The target is a hydrolase from unclassified Caudoviricetes.

Target sequence: MSTERESKLQSRILQIVRKNGGYIYKNAQNMYTEKGRPDLCACIPTKLSTLARMFGEDATVGIFVGLELKREGHLNEVSDAQLIVGNKIKQAAGLWFAIDDSDIVEALMKRLTEGVCNTKNT

Starting binder sequence: GIKKILRHFLVNLEEFTQQELSLIAHVLEDAVKEEGIQSEELKSAINKMKAMRDADEMKAQFRYIAGLVLNQ

Here is the predicted structure of the unmutated complex.
Amino acid sequence: MSTERESKLQSRILQIVRKNGGYIYKNAQNMYTEKGRPDLCACIPTKLSTLARMFGEDATVGIFVGLELKREGHLNEVSDAQLIVGNKIKQAAGLWFAIDDSDIVEALMKRLTEGVCNTKNT
Amino acid sequence: GIKKILRHFLVNLEEFTQQELSLIAHVLEDAVKEEGIQSEELKSAINKMKAMRDADEMKAQFRYIAGLVLNQ
Repeated sequence: MSTERESKLQSRILQIVRKNGGYIYKNAQNMYTEKGRPDLCACIPTKLSTLARMFGEDATVGIFVGLELKREGHLNEVSDAQLIVGNKIKQAAGLWFAIDDSDIVEALMKRLTEGVCNTKNT
Repeated sequence: GIKKILRHFLVNLEEFTQQELSLIAHVLEDAVKEEGIQSEELKSAINKMKAMRDADEMKAQFRYIAGLVLNQ
């Protein structure tokens, strides 16, 4: 009864998310992996109006952003496999950027987090 | 600065979605403000990009902006 293998549950969940237009992946697990990370992470397309009804128009929500790291000056070296994954993220309404400079990430974060002004850590 | 931002996003410009381009337009606006750039032509061009809803039009507008700043 409770003997269903984790791999069968995982496979079923992957299928459910993908059927609904999401992008989902399994986190790698090894001795260097941060403990407590979930087994699966997903980008799930959701209308802003749906979020506003559930959480209110002023709610803060997270967004899914894929960052593909390249060595400085190597932004043109995105592989076909990386483009395919990037396109899956974008099709699920996530954002995806190739990045070779942390200053670009700073600029993206500054704009995206504007208005999240009541955090105690700012 | 704005030149670094433009050079960075120009490399893979053709791959961006409308959502990504909208974020990029706002990042360009922030850079203009932070650098104290007074060019009304540049400010107007960025505002036009922000108002667009078609990715192909936004990419063309981005190239125009890059030309204004990088091809001085």

The structures and binding effects described here all come from computational prediction, and none was measured.

The first mutant carried F9T, in the binder's first helix, and the predicted effect was strongly negative. F9 had rested against the target's F97, I104 and L108, whereas the threonine mutant could not be placed on the target with confidence. A small, partly polar side chain probably left this hydrophobic patch poorly covered.

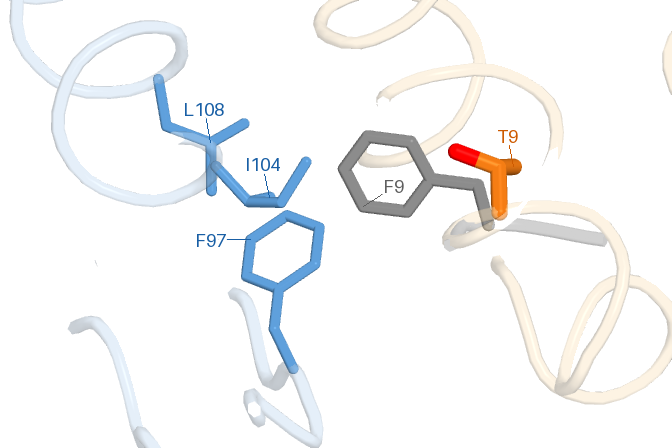
Binder replacement F9T beside target F97, I104 and L108, with the old side chain in gray, the new one in orange and target residues in blue. Each close-up shows one of several predicted models, with close polar atoms joined by dashes; a bond that most other predictions lack is treated as absent in the text.

With E20D, in the second helix, the binder was predicted to bind more weakly. E20 had lain against target K90, L95 and F97, forming a salt bridge with K90 and a hydrogen bond to the W96 backbone. Aspartate kept the salt bridge and the F97 contact but lost the rest, and new contacts from binder Q19 to target L95 and the A93 backbone did not compensate. Glutamate's extra reach appeared to matter more than charge alone.

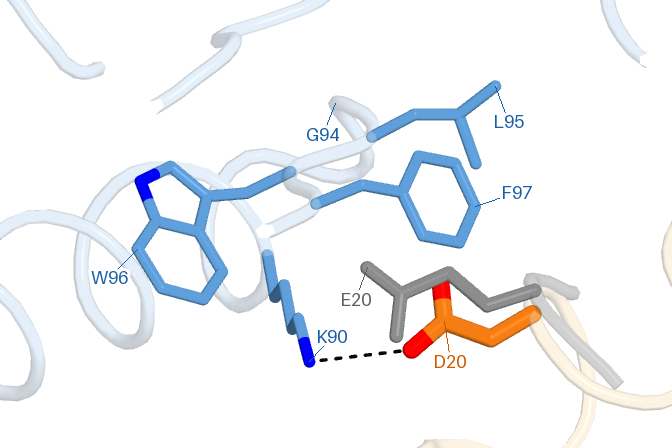
Binder E20D with target K90, G94, L95, W96 and F97.

E15P, at the end of the first helix, left predicted binding about the same. The binder's hydrogen bond to target K90 came from the backbone at this position, and proline preserved it, which may explain why the side chain was dispensable. The parent stayed unchanged.

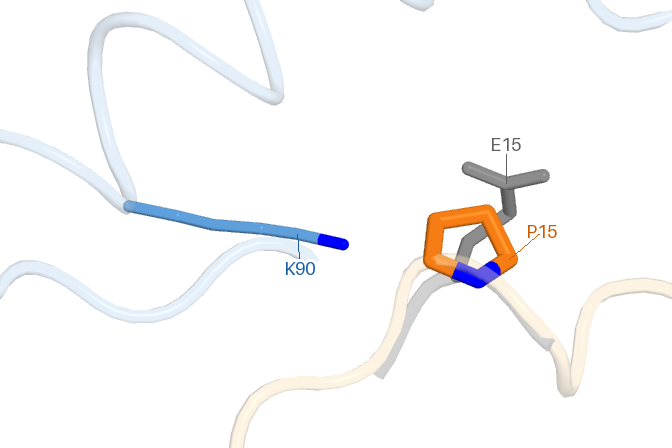
Binder E15P next to target K90.

The replacement F9W had a large negative predicted effect. Tryptophan met the same target residues as phenylalanine, F97, I104 and L108, so the contacts did not explain the loss. The larger ring system may have fitted the space less comfortably.

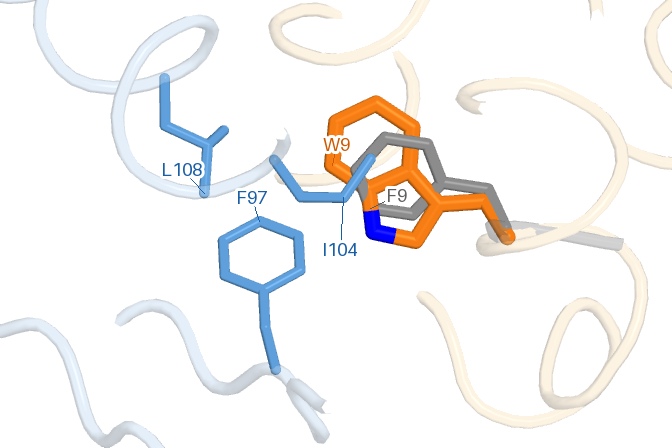
Binder F9W against target F97, I104 and L108.

For Q19S, near the start of the second helix, the predicted effect was neutral. Glutamine had only grazed target A93 and L95, and serine just brushed L95. There seemed to be little interaction to lose, and the parent kept Q19.

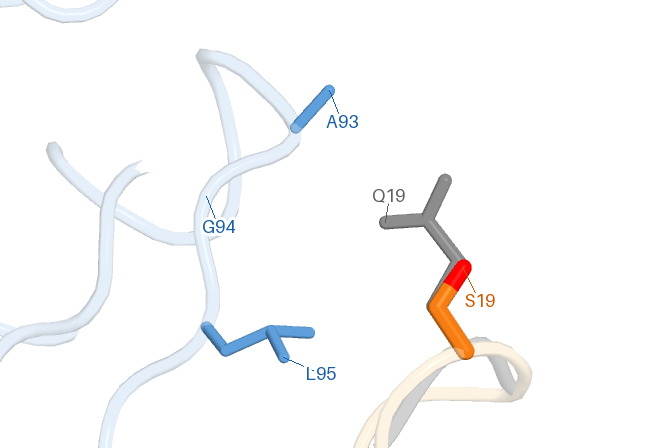
Binder Q19S near target A93, G94 and L95.

The F9I mutant was predicted to bind far more weakly. Phenylalanine's packing against target F97, I104 and L108 gave way to an uncertain binding arrangement. Isoleucine is hydrophobic, but it branches close to the backbone and has no flat ring. Together with threonine and tryptophan, it suggested that this site required a particular size and shape as well as a nonpolar surface.

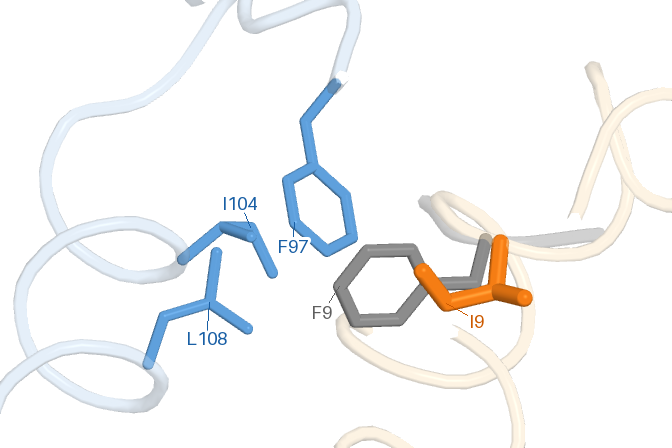
Binder F9I with target F97, I104 and L108.

E20I had a negative predicted effect. Isoleucine retained the packing against target K90, L95 and F97 but could form neither the K90 salt bridge nor the hydrogen bond to the W96 backbone. Binder F16 also lost its contact with target F97. Both aspartate and isoleucine had given up the W96 hydrogen bond, pointing to it as a likely part of glutamate's value.

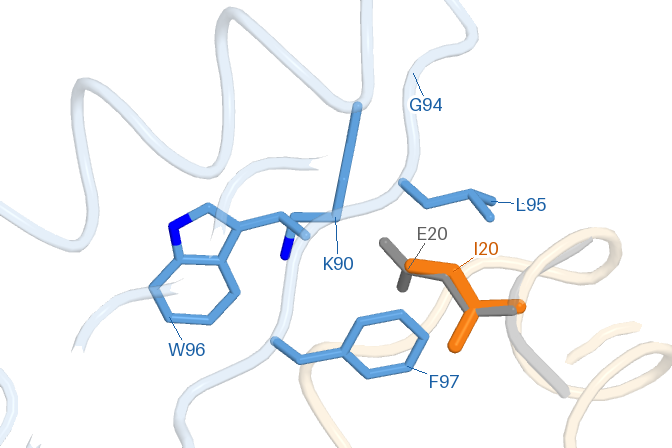
Binder E20I among target K90, G94, L95, W96 and F97.

L23Q, in the second helix, sharply weakened predicted binding. Leucine had nestled among target F97, L108, R111 and L112, and no reliable bound arrangement emerged for glutamine. A polar amide was probably costly to bury in these largely nonpolar surroundings.

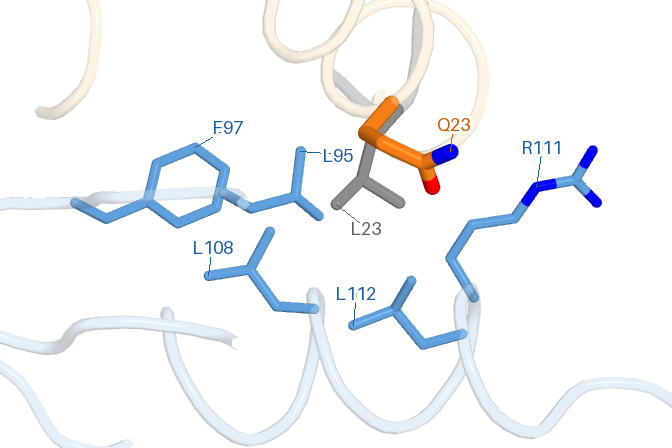
Binder L23Q with target L95, F97, L108, R111 and L112.

The predicted effect of L23F was strongly negative too. Leucine's fit against target F97, L108, R111 and L112 again gave way to a complex that could not be modelled confidently. Phenylalanine is nonpolar, so its bulk and rigidity were the likelier problem. The site seemed to select for both leucine's hydrophobicity and its shape.

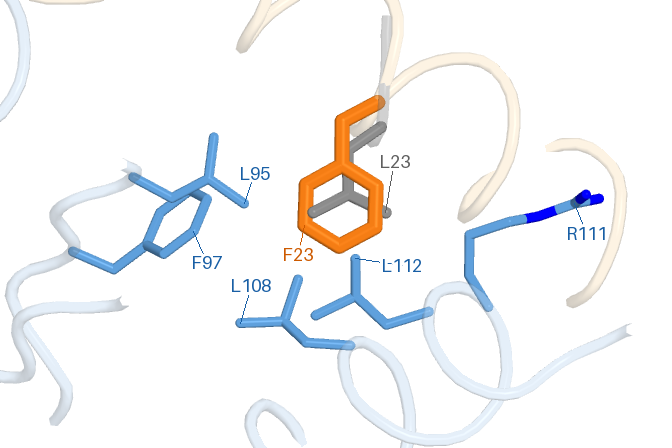
Binder L23F with target L95, F97, L108, R111 and L112.

With F16Y, in the loop between the first two helices, the binder was predicted to bind more tightly. Phenylalanine had packed against target F97, and tyrosine kept that contact while extending to W96. Binder E20 also gained packing against W96, although its salt bridge with target K90 disappeared. Broader coverage of this target strand plausibly accounted for the gain, and the mutant became the parent.

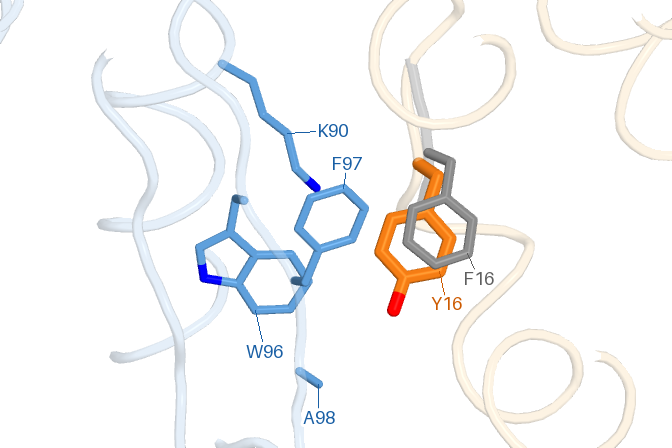
Binder F16Y beside target K90, W96, F97 and A98.

F9W, now made in the Y16 parent, had a negative predicted effect, though a smaller one than before. Tryptophan again contacted target F97, I104 and L108, as phenylalanine had, and binder Y16 gained a hydrogen bond to the target's A98 backbone. That bond may have softened the penalty, but phenylalanine was preferred in both backgrounds.

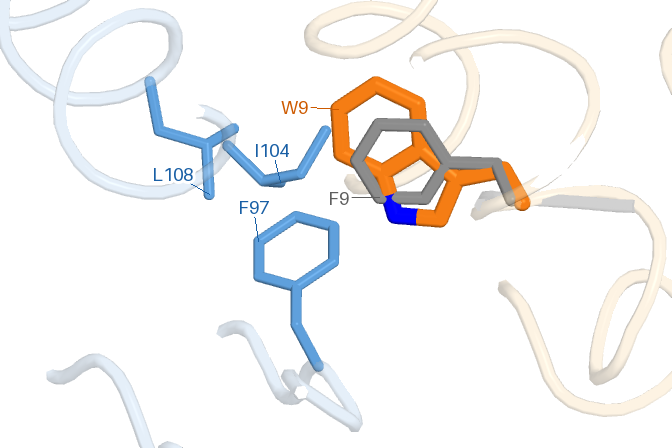
Binder F9W in the Y16 background, with target F97, I104 and L108.

The E20R mutant was predicted to bind much more weakly. In this parent, glutamate packed against target K90, L95, W96 and F97 and hydrogen-bonded to the W96 backbone, while the arginine mutant had no dependable placement. A longer, positively charged side chain beside K90 could have brought both crowding and repulsion.

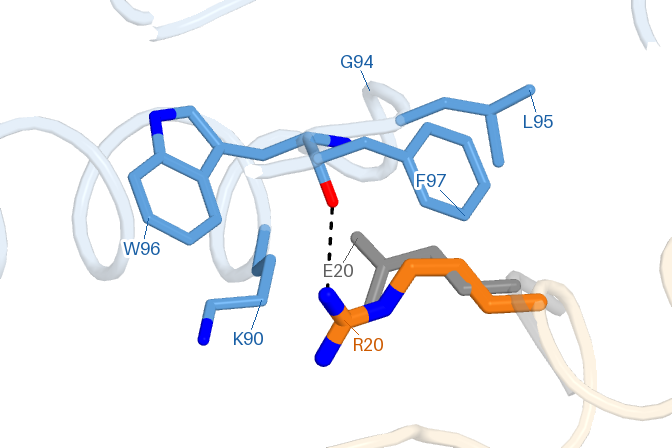
Binder E20R with target K90, G94, L95, W96 and F97.

For the loop replacement T17S, the predicted effect was positive. Threonine had packed against target K90, whereas serine made only glancing contact, so the contacts offered no clear reason for the gain. Removing the methyl group may have let the loop settle more easily. S17 joined Y16 in the parent.

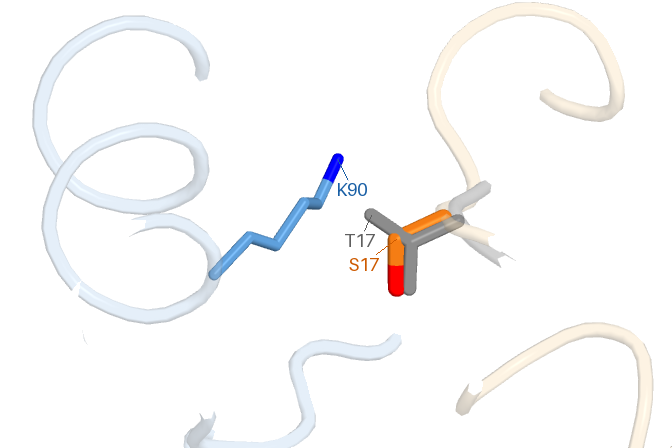
Binder T17S next to target K90.

H8M, in the first helix, caused a large drop in predicted binding. Histidine had packed against target L75, I99 and I104 and hydrogen-bonded to D100 and the A98 backbone. Methionine kept the packing but lost the hydrogen bonds. Elsewhere, binder K4 and I5 gained packing against target D101 and I104, respectively, and binder E20 recovered its salt bridge with target K90. These gains did not offset the change, suggesting that histidine's polar ring was central to its role.

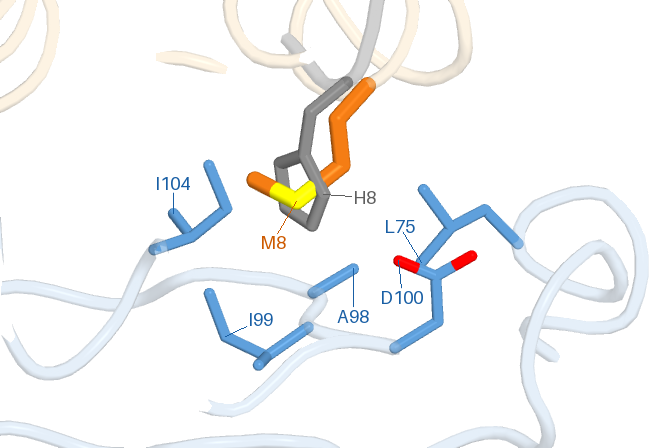
Binder H8M among target L75, A98, I99, D100 and I104.

The Q19R mutant was predicted to bind more tightly. Glutamine had merely skimmed target A93, G94 and L95, while arginine packed against A93 and hydrogen-bonded to the K90 backbone. Its long, flexible side chain apparently carried a hydrogen-bond donor to a site that glutamine and serine had left unused. R19 was carried forward with Y16 and S17.

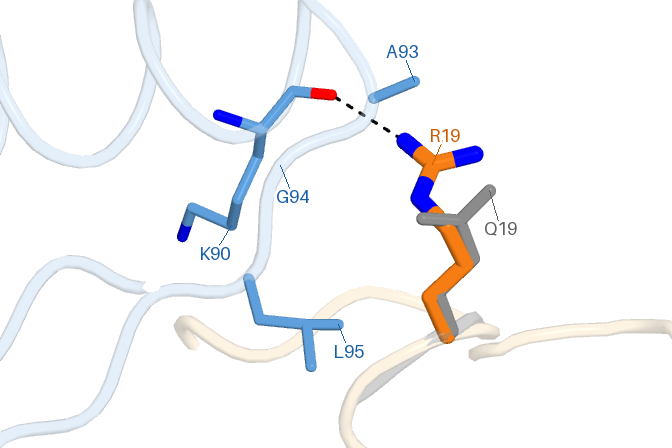
Binder Q19R with target K90, A93, G94 and L95.

Y16L had a negative predicted effect. Tyrosine's packing against target W96 and F97 dwindled to faint contacts with K90 and F97, and binder I24 lost its contact with F97. The mutant gained a salt bridge from binder E20 to target K90 and packing from binder V27 to target R111, without making up the difference. Leucine probably lacked the reach and flat surface that let tyrosine cover the strand.

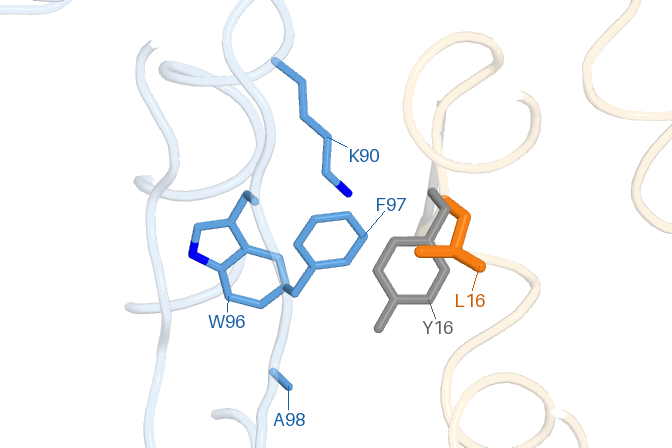
Binder Y16L beside target K90, W96, F97 and A98.

With R19W, the binder was predicted to bind far more weakly. Tryptophan packed against target L95 but gave up arginine's contact with A93 and its hydrogen bond to the K90 backbone. Glutamine and serine had been tolerated without that bond, so the size of the loss hinted at an additional cost from the bulky ring system.

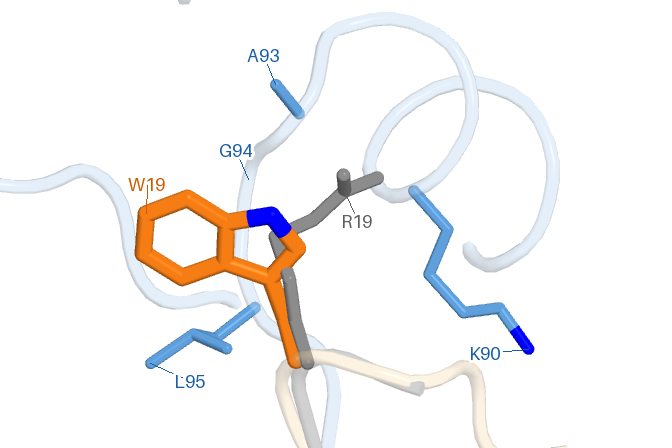
Binder R19W with target K90, A93, G94 and L95.

The best design overall combined F16Y, T17S and Q19R. It was predicted to bind much more tightly than the starting binder, and its interface was modelled with confidence.

Final binder sequence: GIKKILRHFLVNLEEYSQRELSLIAHVLEDAVKEEGIQSEELKSAINKMKAMRDADEMKAQFRYIAGLVLNQ

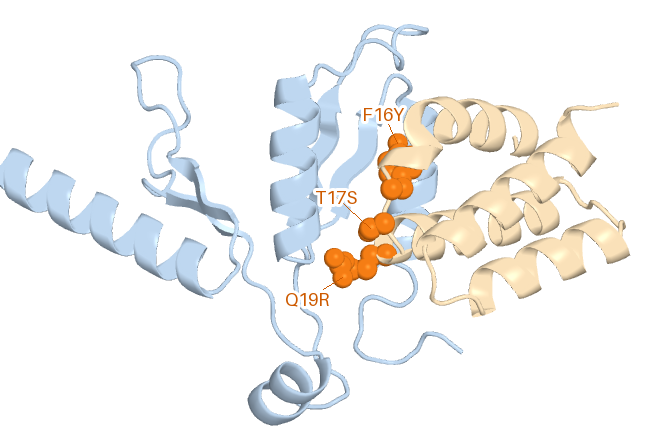
The whole final complex, with the target in pale blue, the binder in pale orange and the side chains that differ from the start as orange spheres.

For this target, the predictions favored a closely fitted hydrophobic core, with binder F9 against target F97, I104 and L108, and binder L23 against target F97, L108, R111 and L112. Polar and bulkier replacements were penalized at both positions, as was isoleucine at position 9. Beside that core, they favored side chains that could both pack and hydrogen-bond: binder H8 toward target D100 and the A98 backbone, and binder E20 toward the target's W96 backbone. Methionine at position 8 and shorter, nonpolar or positive side chains at position 20 were choices to avoid. The salt bridge from binder E20 to target K90 was a poor guide, since it was absent from the best design and present in several mutants predicted to bind more weakly.

The predicted gains all came from the binder's loop and the start of its second helix. The preferred residues were tyrosine at position 16 to cover target W96 and F97, a small serine at 17, and arginine at 19 to reach the target's K90 backbone. Leucine at 16 and tryptophan at 19 were disfavored, while position 15 tolerated proline. The final model also paired binder K4 with target D101 and D103, binder E29 and D30 with target R111, and binder E34 with target K110. Binder V11 and N12 met the target loop at L75, and binder V27 lay against target A107 and L108. These positions were never varied, so their individual contributions remained untested.